An arginine in a loop of bacterial large ribosomal subunit protein bL21 was the most distinctive residue of this site, with both chains of the starting antibody Fv gathered around it. All structures and effects on binding described here came from computation, not experiment.

Target: MYAVVETGGAQFTVEEGSLIRIQKIDGASGDKVTLDKVLLISDGDKAEVGRPYIERASVEAELVAQDKADKVMTFRYKRRTKSRRTIGHRQAYTELKITRINAPR

Starting Fv: VH: QVQLQQSGAELMKPGASVKISCKATGYTYTLILAEWVKQRPGHGLEWIGEILPEFNVKHYNEKFKGKATFTADKSSNTAYMQLSSLTSEDSAVYYCARFPLTPGEYAYYWGQGTSVTVSS VL: DIKMTQSPSSMYASLGERVTITCKASQDISNYLNWFQQKPGKSPKTLIYRATTLKDGVPSRFSGSGSGQDYSLTISSLEYEDMGIYYCLQDYGRPFTFGSGTKLEIK

Predicted structure:
Amino acid sequence: MYAVVETGGAQFTVEEGSLIRIQKIDGASGDKVTLDKVLLISDGDKAEVGRPYIERASVEAELVAQDKADKVMTFRYKRRTKSRRTIGHRQAYTELKITRINAPR
Amino acid sequence: QVQLQQSGAELMKPGASVKISCKATGYTYTLILAEWVKQRPGHGLEWIGEILPEFNVKHYNEKFKGKATFTADKSSNTAYMQLSSLTSEDSAVYYCARFPLTPGEYAYYWGQGTSVTVSS
Amino acid sequence: DIKMTQSPSSMYASLGERVTITCKASQDISNYLNWFQQKPGKSPKTLIYRATTLKDGVPSRFSGSGSGQDYSLTISSLEYEDMGIYYCLQDYGRPFTFGSGTKLEIK
Repeated sequence: MYAVVETGGAQFTVEEGSLIRIQKIDGASGDKVTLDKVLLISDGDKAEVGRPYIERASVEAELVAQDKADKVMTFRYKRRTKSRRTIGHRQAYTELKITRINAPR
Repeated sequence: QVQLQQSGAELMKPGASVKISCKATGYTYTLILAEWVKQRPGHGLEWIGEILPEFNVKHYNEKFKGKATFTADKSSNTAYMQLSSLTSEDSAVYYCARFPLTPGEYAYYWGQGTSVTVSS
Repeated sequence: DIKMTQSPSSMYASLGERVTITCKASQDISNYLNWFQQKPGKSPKTLIYRATTLKDGVPSRFSGSGSGQDYSLTISSLEYEDMGIYYCLQDYGRPFTFGSGTKLEIK
């Protein structure tokens, strides 16, 4: 069984055990997170597709990391009126492990 | 923005089959549904069914099972509907409408329509 | 099948008049309702999706309202270019079904 979920303006194809990196959200390692914007669920025989979201569908996840693996240090500061950033600067992210896909009842 | 081009008008004999195409361009969506709609004068709009090409998901209106068959070519982003065993009741304008599953706007985009005329 | 009862079937209205078109579903459709406009000889164009959300590029004089089974499309001040046939579509339950249409003409 897999699903397509929307979070942080992006789409992710997931199954139980998937690791995904999403736009940063508040929380600590071990916190439970529910993703309720589910676009598609497939069980191999049949798929359900939302308009855009499937009512009463959700994906449960565990928060496993915040910024830990992809943190990129910037050596430019905002002390000038012309705001400058290093081109290599990465967005902060939250890493989730998908624990369950809940199809509508 | 999404642009849809359907195949041209068809003049068909009873008993024949016709295949209508609907090509979508001008978009970057990963998931896009294709809906098929029939319009006859005095009959309004009827939903025939849909296909999601990426996952080969198809749903047919029961009224059109055995009449309509959906296929798609993902590489060209073209959806197809075949109508079989044509009768005069199949004379209509057939629309494709596309529904992109893209964050931000969840609206149908309509093709220009394909006129099918079945004559004896 | 979810039946969509659209009214009126046709109407005449004056420029600048407020116009309201309604669709009633045979069951709760949870705001899975779309409004389309079809001008003569043209394909439909989406005006409103999810009952109340105006599609980008559609004039702000159009608005959608309603919930549950009862939905409305309102044109706050009718303009000449608004002539045509208006349809609702529910995409809550398959088969998806349209209202019968409302022909809007300018006096």

H: and L: mark the antibody's heavy and light chains, numbered sequentially along each; unprefixed residues belong to the target. That arginine, Arg51, began with salt bridges to H:Glu35 and H:Glu50. Nearby strands presented Tyr2, Val4, Leu40, Ala47 and Val49. The starting Fv was the first running best.

## Candidate 1: H:L31Q, H:L52R

The binder bearing H:L31Q and H:L52R was predicted to engage the target far less tightly than the running best. H:Leu31 had rested against Val4 and H:Leu52 against Val49, but the variant could not be placed reliably. Polar side chains probably suited these valines poorly, though neither replacement was tested alone.

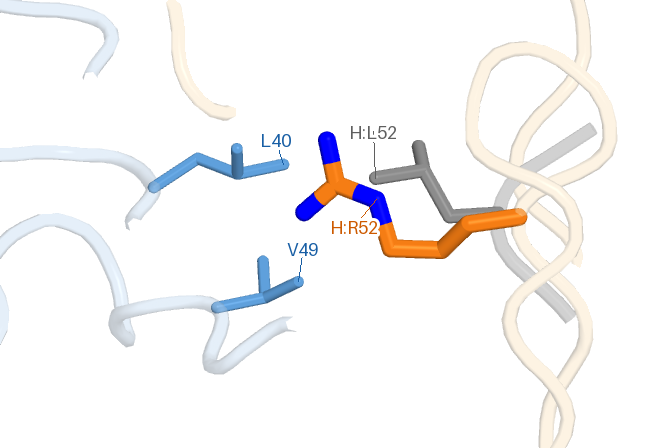
H:L52R near Leu40 and Val49, overlaid on the earlier design's pose, with the old side chain gray, the new one orange and target residues blue. Each close-up shows one of several predicted models, with close polar atoms joined by dashes; the text counts only contacts that most of the models share.

## Candidate 2: H:E35Y, H:F55Y

With H:E35Y and H:F55Y, estimated affinity was close to that of the running best, and neither was kept. H:Tyr55 preserved the phenylalanine's contacts with Tyr2 and Leu40. H:Tyr35 only grazed Arg51, giving up a salt bridge, while a new one between L:Arg94 and Glu48 may have compensated.

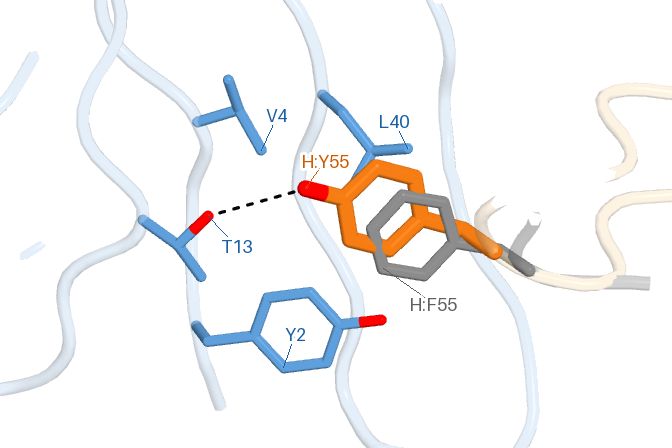
H:F55Y with Tyr2, Val4, Thr13 and Leu40.

## Candidate 3: H:L33P

H:L33P was classed as strongly affinity-reducing in the prediction. H:Leu33 had lain against Val49, and no dependable binding geometry emerged without it. Proline has less reach and lacks a backbone NH, so it may have both removed the contact and distorted CDR-H1.

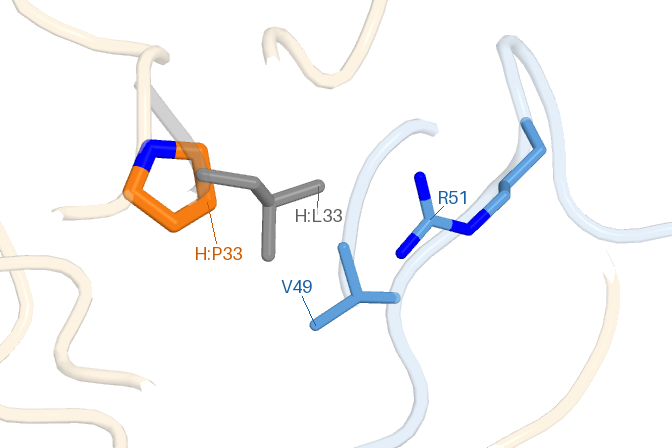
H:L33P with Val49 and Arg51.

## Candidate 4: H:L33F, H:L101I, H:P103E

The binder bearing H:L33F, H:L101I and H:P103E was expected to bind less tightly than the running best. The original residues had met Val49, Pro52 and Glu6 respectively, and H:Leu101 had also hydrogen-bonded to Gln11 through its backbone. The variant's placement was too uncertain to reveal which replacement mattered.

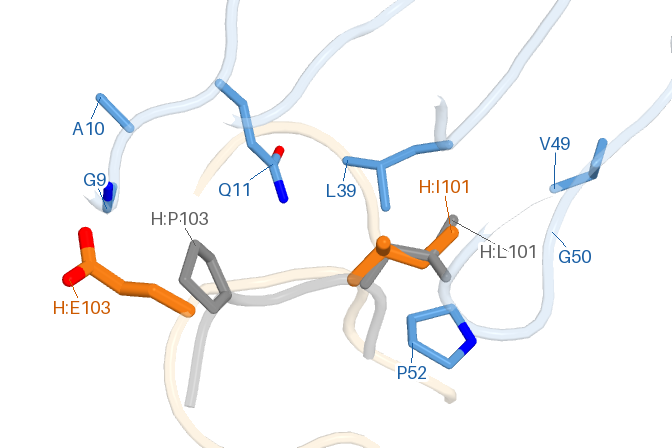
H:L101I and H:P103E with Gln11, Leu39, Val49 and Pro52.

## Candidate 5: L:Y32H, L:F96Y

The L:Y32H and L:F96Y variant's estimated affinity roughly matched that of the running best, which stood. L:His32 kept a hydrogen bond to Glu55 but lost the tyrosine's contacts with Arg51 and the Tyr53 backbone. L:Tyr96 added a hydrogen bond to Arg51, and L:Arg94 paired with Glu48, so gains and losses plausibly cancelled.

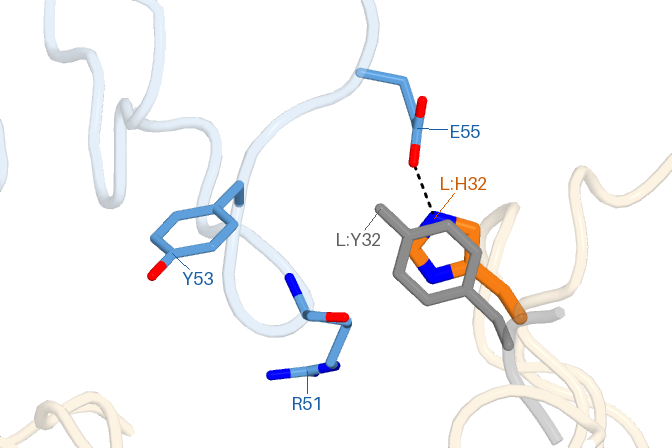
L:Y32H with Arg51, Tyr53 and Glu55.

## Candidate 6: L:F96L

The prediction for L:F96L was affinity-neutral, and it was not adopted. Leucine leaned on Arg51 as phenylalanine had, and the salt bridge between L:Arg94 and Glu48 reappeared. Nonpolar bulk apparently sufficed here without an aromatic ring.

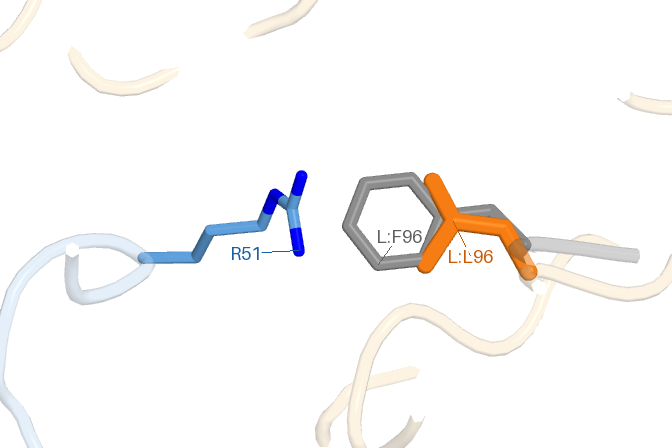
L:F96L beside Arg51.

## Candidate 7: H:F55E, H:L101Q

With H:F55E and H:L101Q, the binder was modelled as holding the target far less tightly than the running best. H:Phe55 had covered Tyr2 and Leu40, and H:Leu101 had touched Pro52 and bonded to Gln11. No reliable complex resulted, perhaps because both replacements brought polar groups to largely nonpolar surfaces.

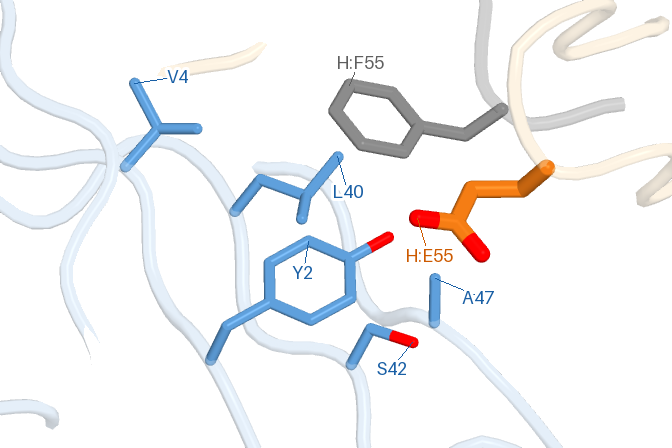
H:F55E near Tyr2, Val4, Leu40 and Ala47, overlaid on the earlier design's pose.

## Candidate 8: H:V57I

The H:V57I variant's affinity was estimated to be higher than that of the running best. Valine had contacted Ala47; isoleucine, one carbon longer, also reached Leu40, probably burying more of the hydrophobic strand surface. This candidate became the running best.

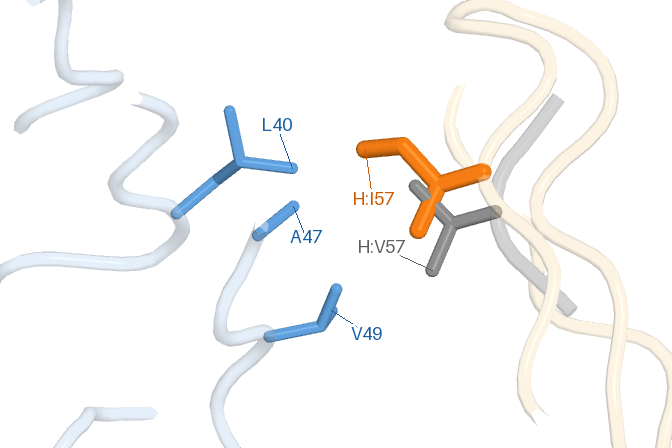
H:V57I with Leu40, Ala47 and Val49.

## Candidate 9: H:L33Y, H:Y106E, L:R94Y

Together, H:L33Y, H:Y106E and L:R94Y were predicted to be strongly affinity-reducing. In the running best, H:Leu33 had touched Val49 and Arg51, H:Tyr106 had met Pro52 and hydrogen-bonded to Glu6, and L:Arg94 had paired with Glu48. The variant had no trustworthy placement, leaving the cause unresolved.

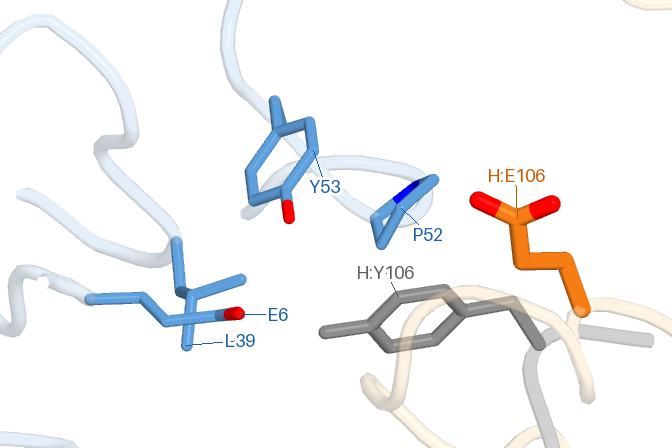
H:Y106E with Glu6, Leu39, Pro52 and Tyr53.

## Candidate 10: H:F55V, H:F99L, L:S30Y

The binder bearing H:F55V, H:F99L and L:S30Y was computed to bind far less tightly than the running best. H:Val55 retained Leu40 but lost Tyr2 and Val4. H:Leu99 merely brushed Arg51, where phenylalanine had lain against both Arg51 and Pro52. L:Tyr30 found no stable partner, and H:Leu101 left Pro52. Shrinking the heavy-chain aromatics likely cost more than H:Leu31 recovered at Val4.

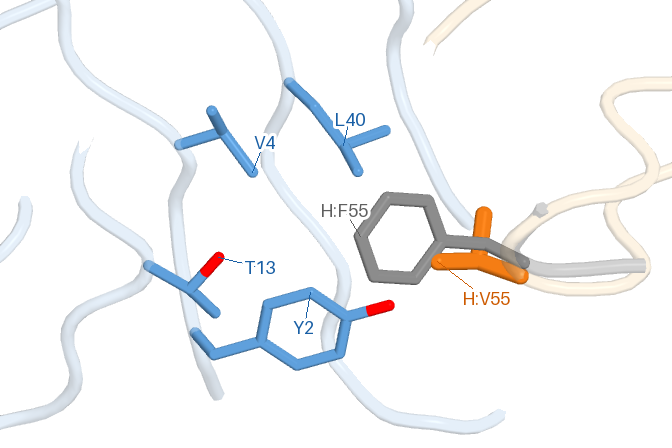
H:F55V with Tyr2, Val4, Thr13 and Leu40.

## Candidate 11: H:I32T, H:Y106E

With H:I32T and H:Y106E, estimated affinity exceeded that of the running best, and both were carried forward. Neither residue at H:32 held a steady target contact, and H:Glu106 stayed against Pro52 without the tyrosine's hydrogen bond to Glu6. Elsewhere, H:Thr30 bonded to Gln11 as H:Leu101 released it, H:Pro103 settled against Pro52 and Tyr53, and H:Phe99 left Pro52. The loops may have shifted favorably, but the contacts did not clearly explain the gain.

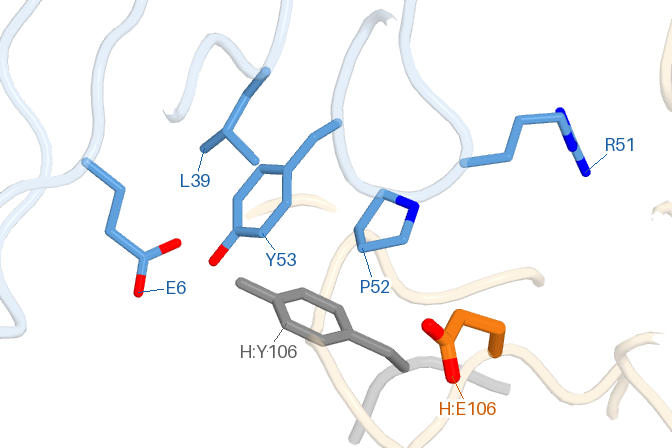
H:Y106E with Glu6, Leu39, Arg51, Pro52 and Tyr53.

## Candidate 12: H:L52M, H:L101H

The pair H:L52M and H:L101H was classed by the prediction as strongly affinity-reducing. Both leucines had sat against Val49, and the variant's binding geometry was uncertain. Methionine is also hydrophobic, so either its different shape or the polar histidine could have been responsible.

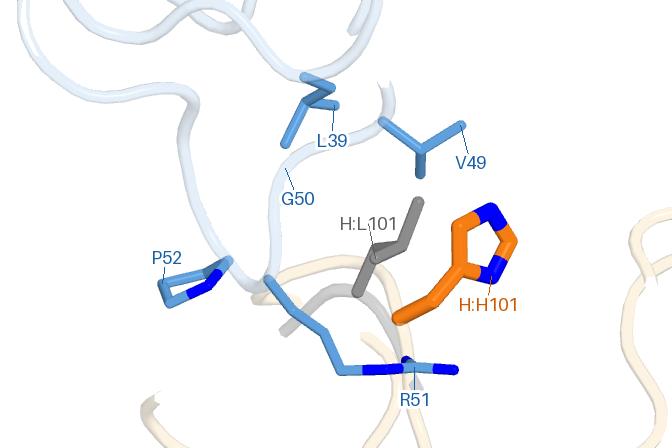
H:L101H with Leu39, Val49, Gly50, Arg51 and Pro52.

## Candidate 13: H:L31I, H:E50I

The binder bearing H:L31I and H:E50I was expected to engage the target much less tightly than the running best. H:Leu31 had only skimmed Val4, Gln11 and Leu39, whereas H:Glu50 had formed a salt bridge with Arg51. The variant could not be positioned reliably, and the lost charge was the likelier cause.

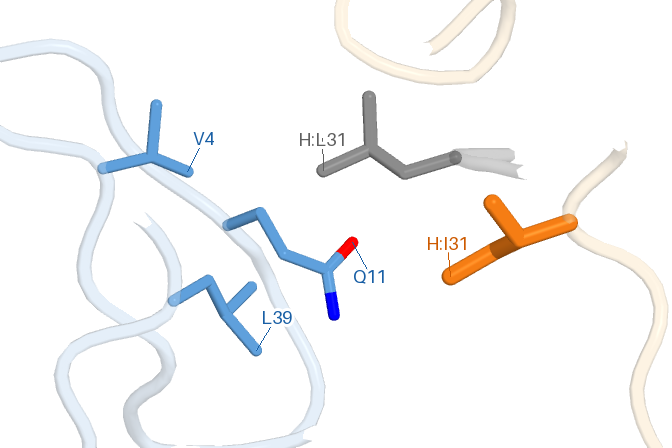
H:L31I with Val4, Gln11 and Leu39.

## Candidate 14: H:P103E, L:Y32S

The H:P103E and L:Y32S variant's estimated affinity fell far below that of the running best. H:Glu103 lost proline's contact with Pro52 but stayed against Tyr53 and hydrogen-bonded to it. L:Ser32 lost the tyrosine's hold on both Arg51 and Glu55. Serine was probably too short to reach them, whereas the earlier histidine had still reached Glu55.

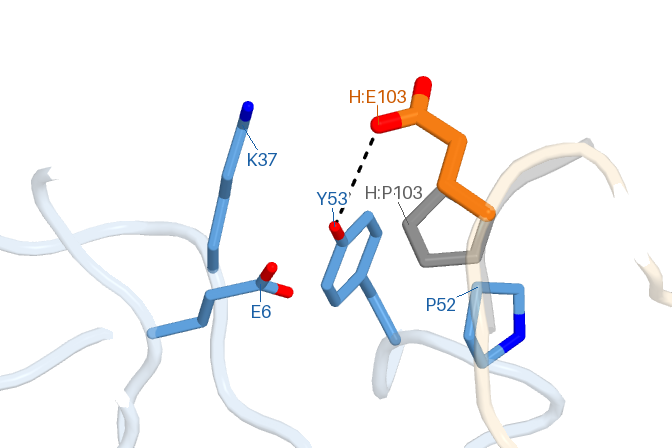
H:P103E with Glu6, Lys37, Pro52 and Tyr53.

## Candidate 15: H:E50R

H:E50R alone was predicted to be strongly affinity-reducing. It put a positive charge where glutamate had paired with Arg51, and no credible complex emerged. Together with the earlier isoleucine, this suggested that the acid itself mattered, with repulsion a possible added cost here.

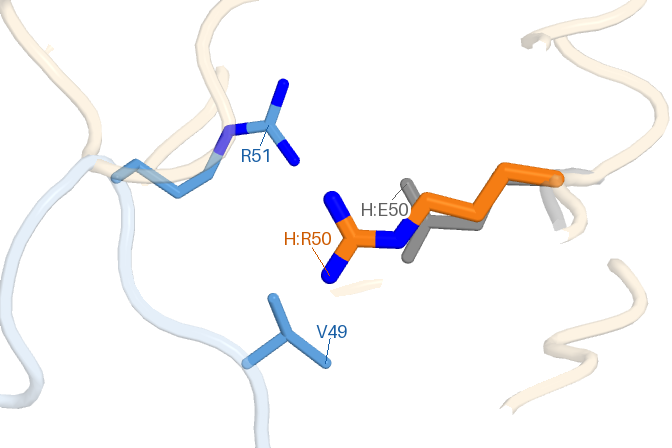
H:E50R near Val49 and Arg51, overlaid on the earlier design's pose.

## Candidate 16: H:L101V, L:Y32E

With H:L101V and L:Y32E, the binder was modelled as binding far less tightly than the running best. H:Leu101 had contacted Val49, while L:Tyr32 had lain along Arg51 and hydrogen-bonded to Glu55. The variant's placement was unreliable; valine may have lacked reach, and glutamate may have repelled Glu55.

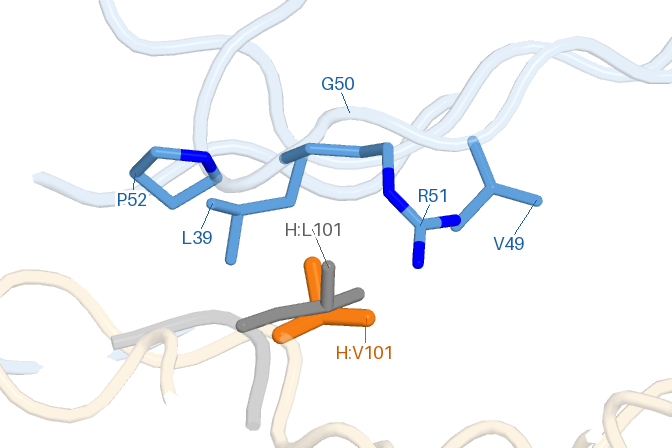
H:L101V with Leu39, Val49, Gly50, Arg51 and Pro52.

## Candidate 17: H:T102G, H:P103E, H:E106Y

With H:T102G, H:P103E and H:E106Y, estimated affinity was higher than that of the running best, and all were kept. H:Glu103 traded proline's contacts with Pro52 and Tyr53 for a salt bridge to Lys37 and a backbone hydrogen bond to Glu6, despite that residue's like charge. H:Gly102, like the threonine, touched the target only lightly, and the restored H:Tyr106 stayed against Pro52. H:Phe99 regained Pro52 and H:Leu101 regained Gln11, while L:Asp91 lost a salt bridge to Arg51. Glycine's flexibility may have let H:Glu103 reach Lys37, but no replacement could be credited alone.

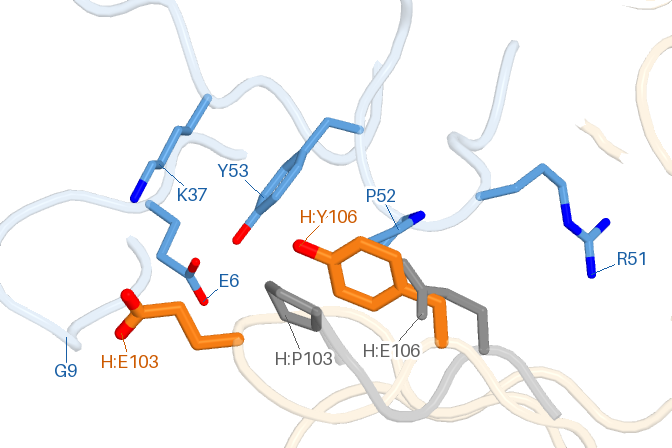
H:P103E and H:E106Y with Glu6, Lys37, Arg51, Pro52 and Tyr53.

## The resulting design

Candidate 17 was the best overall, differing from the start by H:I32T, H:V57I, H:T102G and H:P103E. Its predicted binding was far stronger than the starting Fv's, although its modelled interface was only moderately certain.

Final Fv: VH: QVQLQQSGAELMKPGASVKISCKATGYTYTLTLAEWVKQRPGHGLEWIGEILPEFNIKHYNEKFKGKATFTADKSSNTAYMQLSSLTSEDSAVYYCARFPLGEGEYAYYWGQGTSVTVSS VL: DIKMTQSPSSMYASLGERVTITCKASQDISNYLNWFQQKPGKSPKTLIYRATTLKDGVPSRFSGSGSGQDYSLTISSLEYEDMGIYYCLQDYGRPFTFGSGTKLEIK

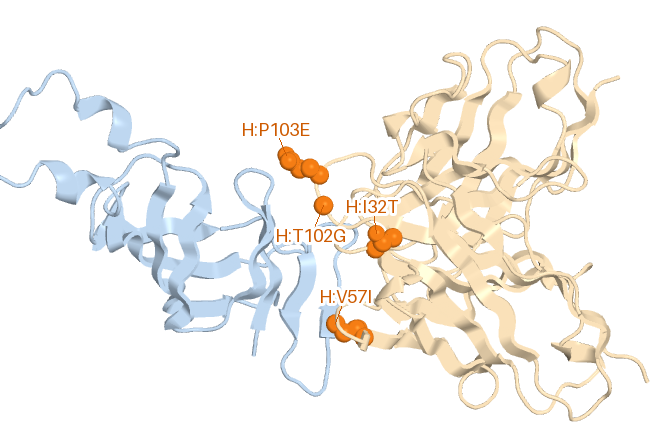
The final complex, with the target pale blue, the binder pale orange and side chains that differ from the start as orange spheres.

## What the predictions favored

Around Arg51, the predictions favored an acid at H:50, supported by H:Phe99 and by L:Tyr32, which also reached Glu55. H:Glu35 appeared more negotiable, and L:96 accepted leucine or, in combination, tyrosine.

On the strands, they favored well-fitted hydrophobic side chains: leucines at H:33, H:52 and H:101 around Val49, an aromatic at H:55 over Tyr2, Val4 and Leu40, and isoleucine at H:57 spanning Leu40 and Ala47. H:V57I was the only gain traced to a single replacement. Toward Lys37, glutamate at H:103 accompanied a gain only alongside H:Gly102 and H:Tyr106.

The clearest things to avoid were arginine at H:50 and proline at H:33. On the weaker evidence of combined replacements, the predictions also disfavored polar groups on the hydrophobic strands, larger rings at H:33, departures from leucine at H:52 or H:101, smaller side chains at H:55 or H:99, and serine or glutamate at L:32.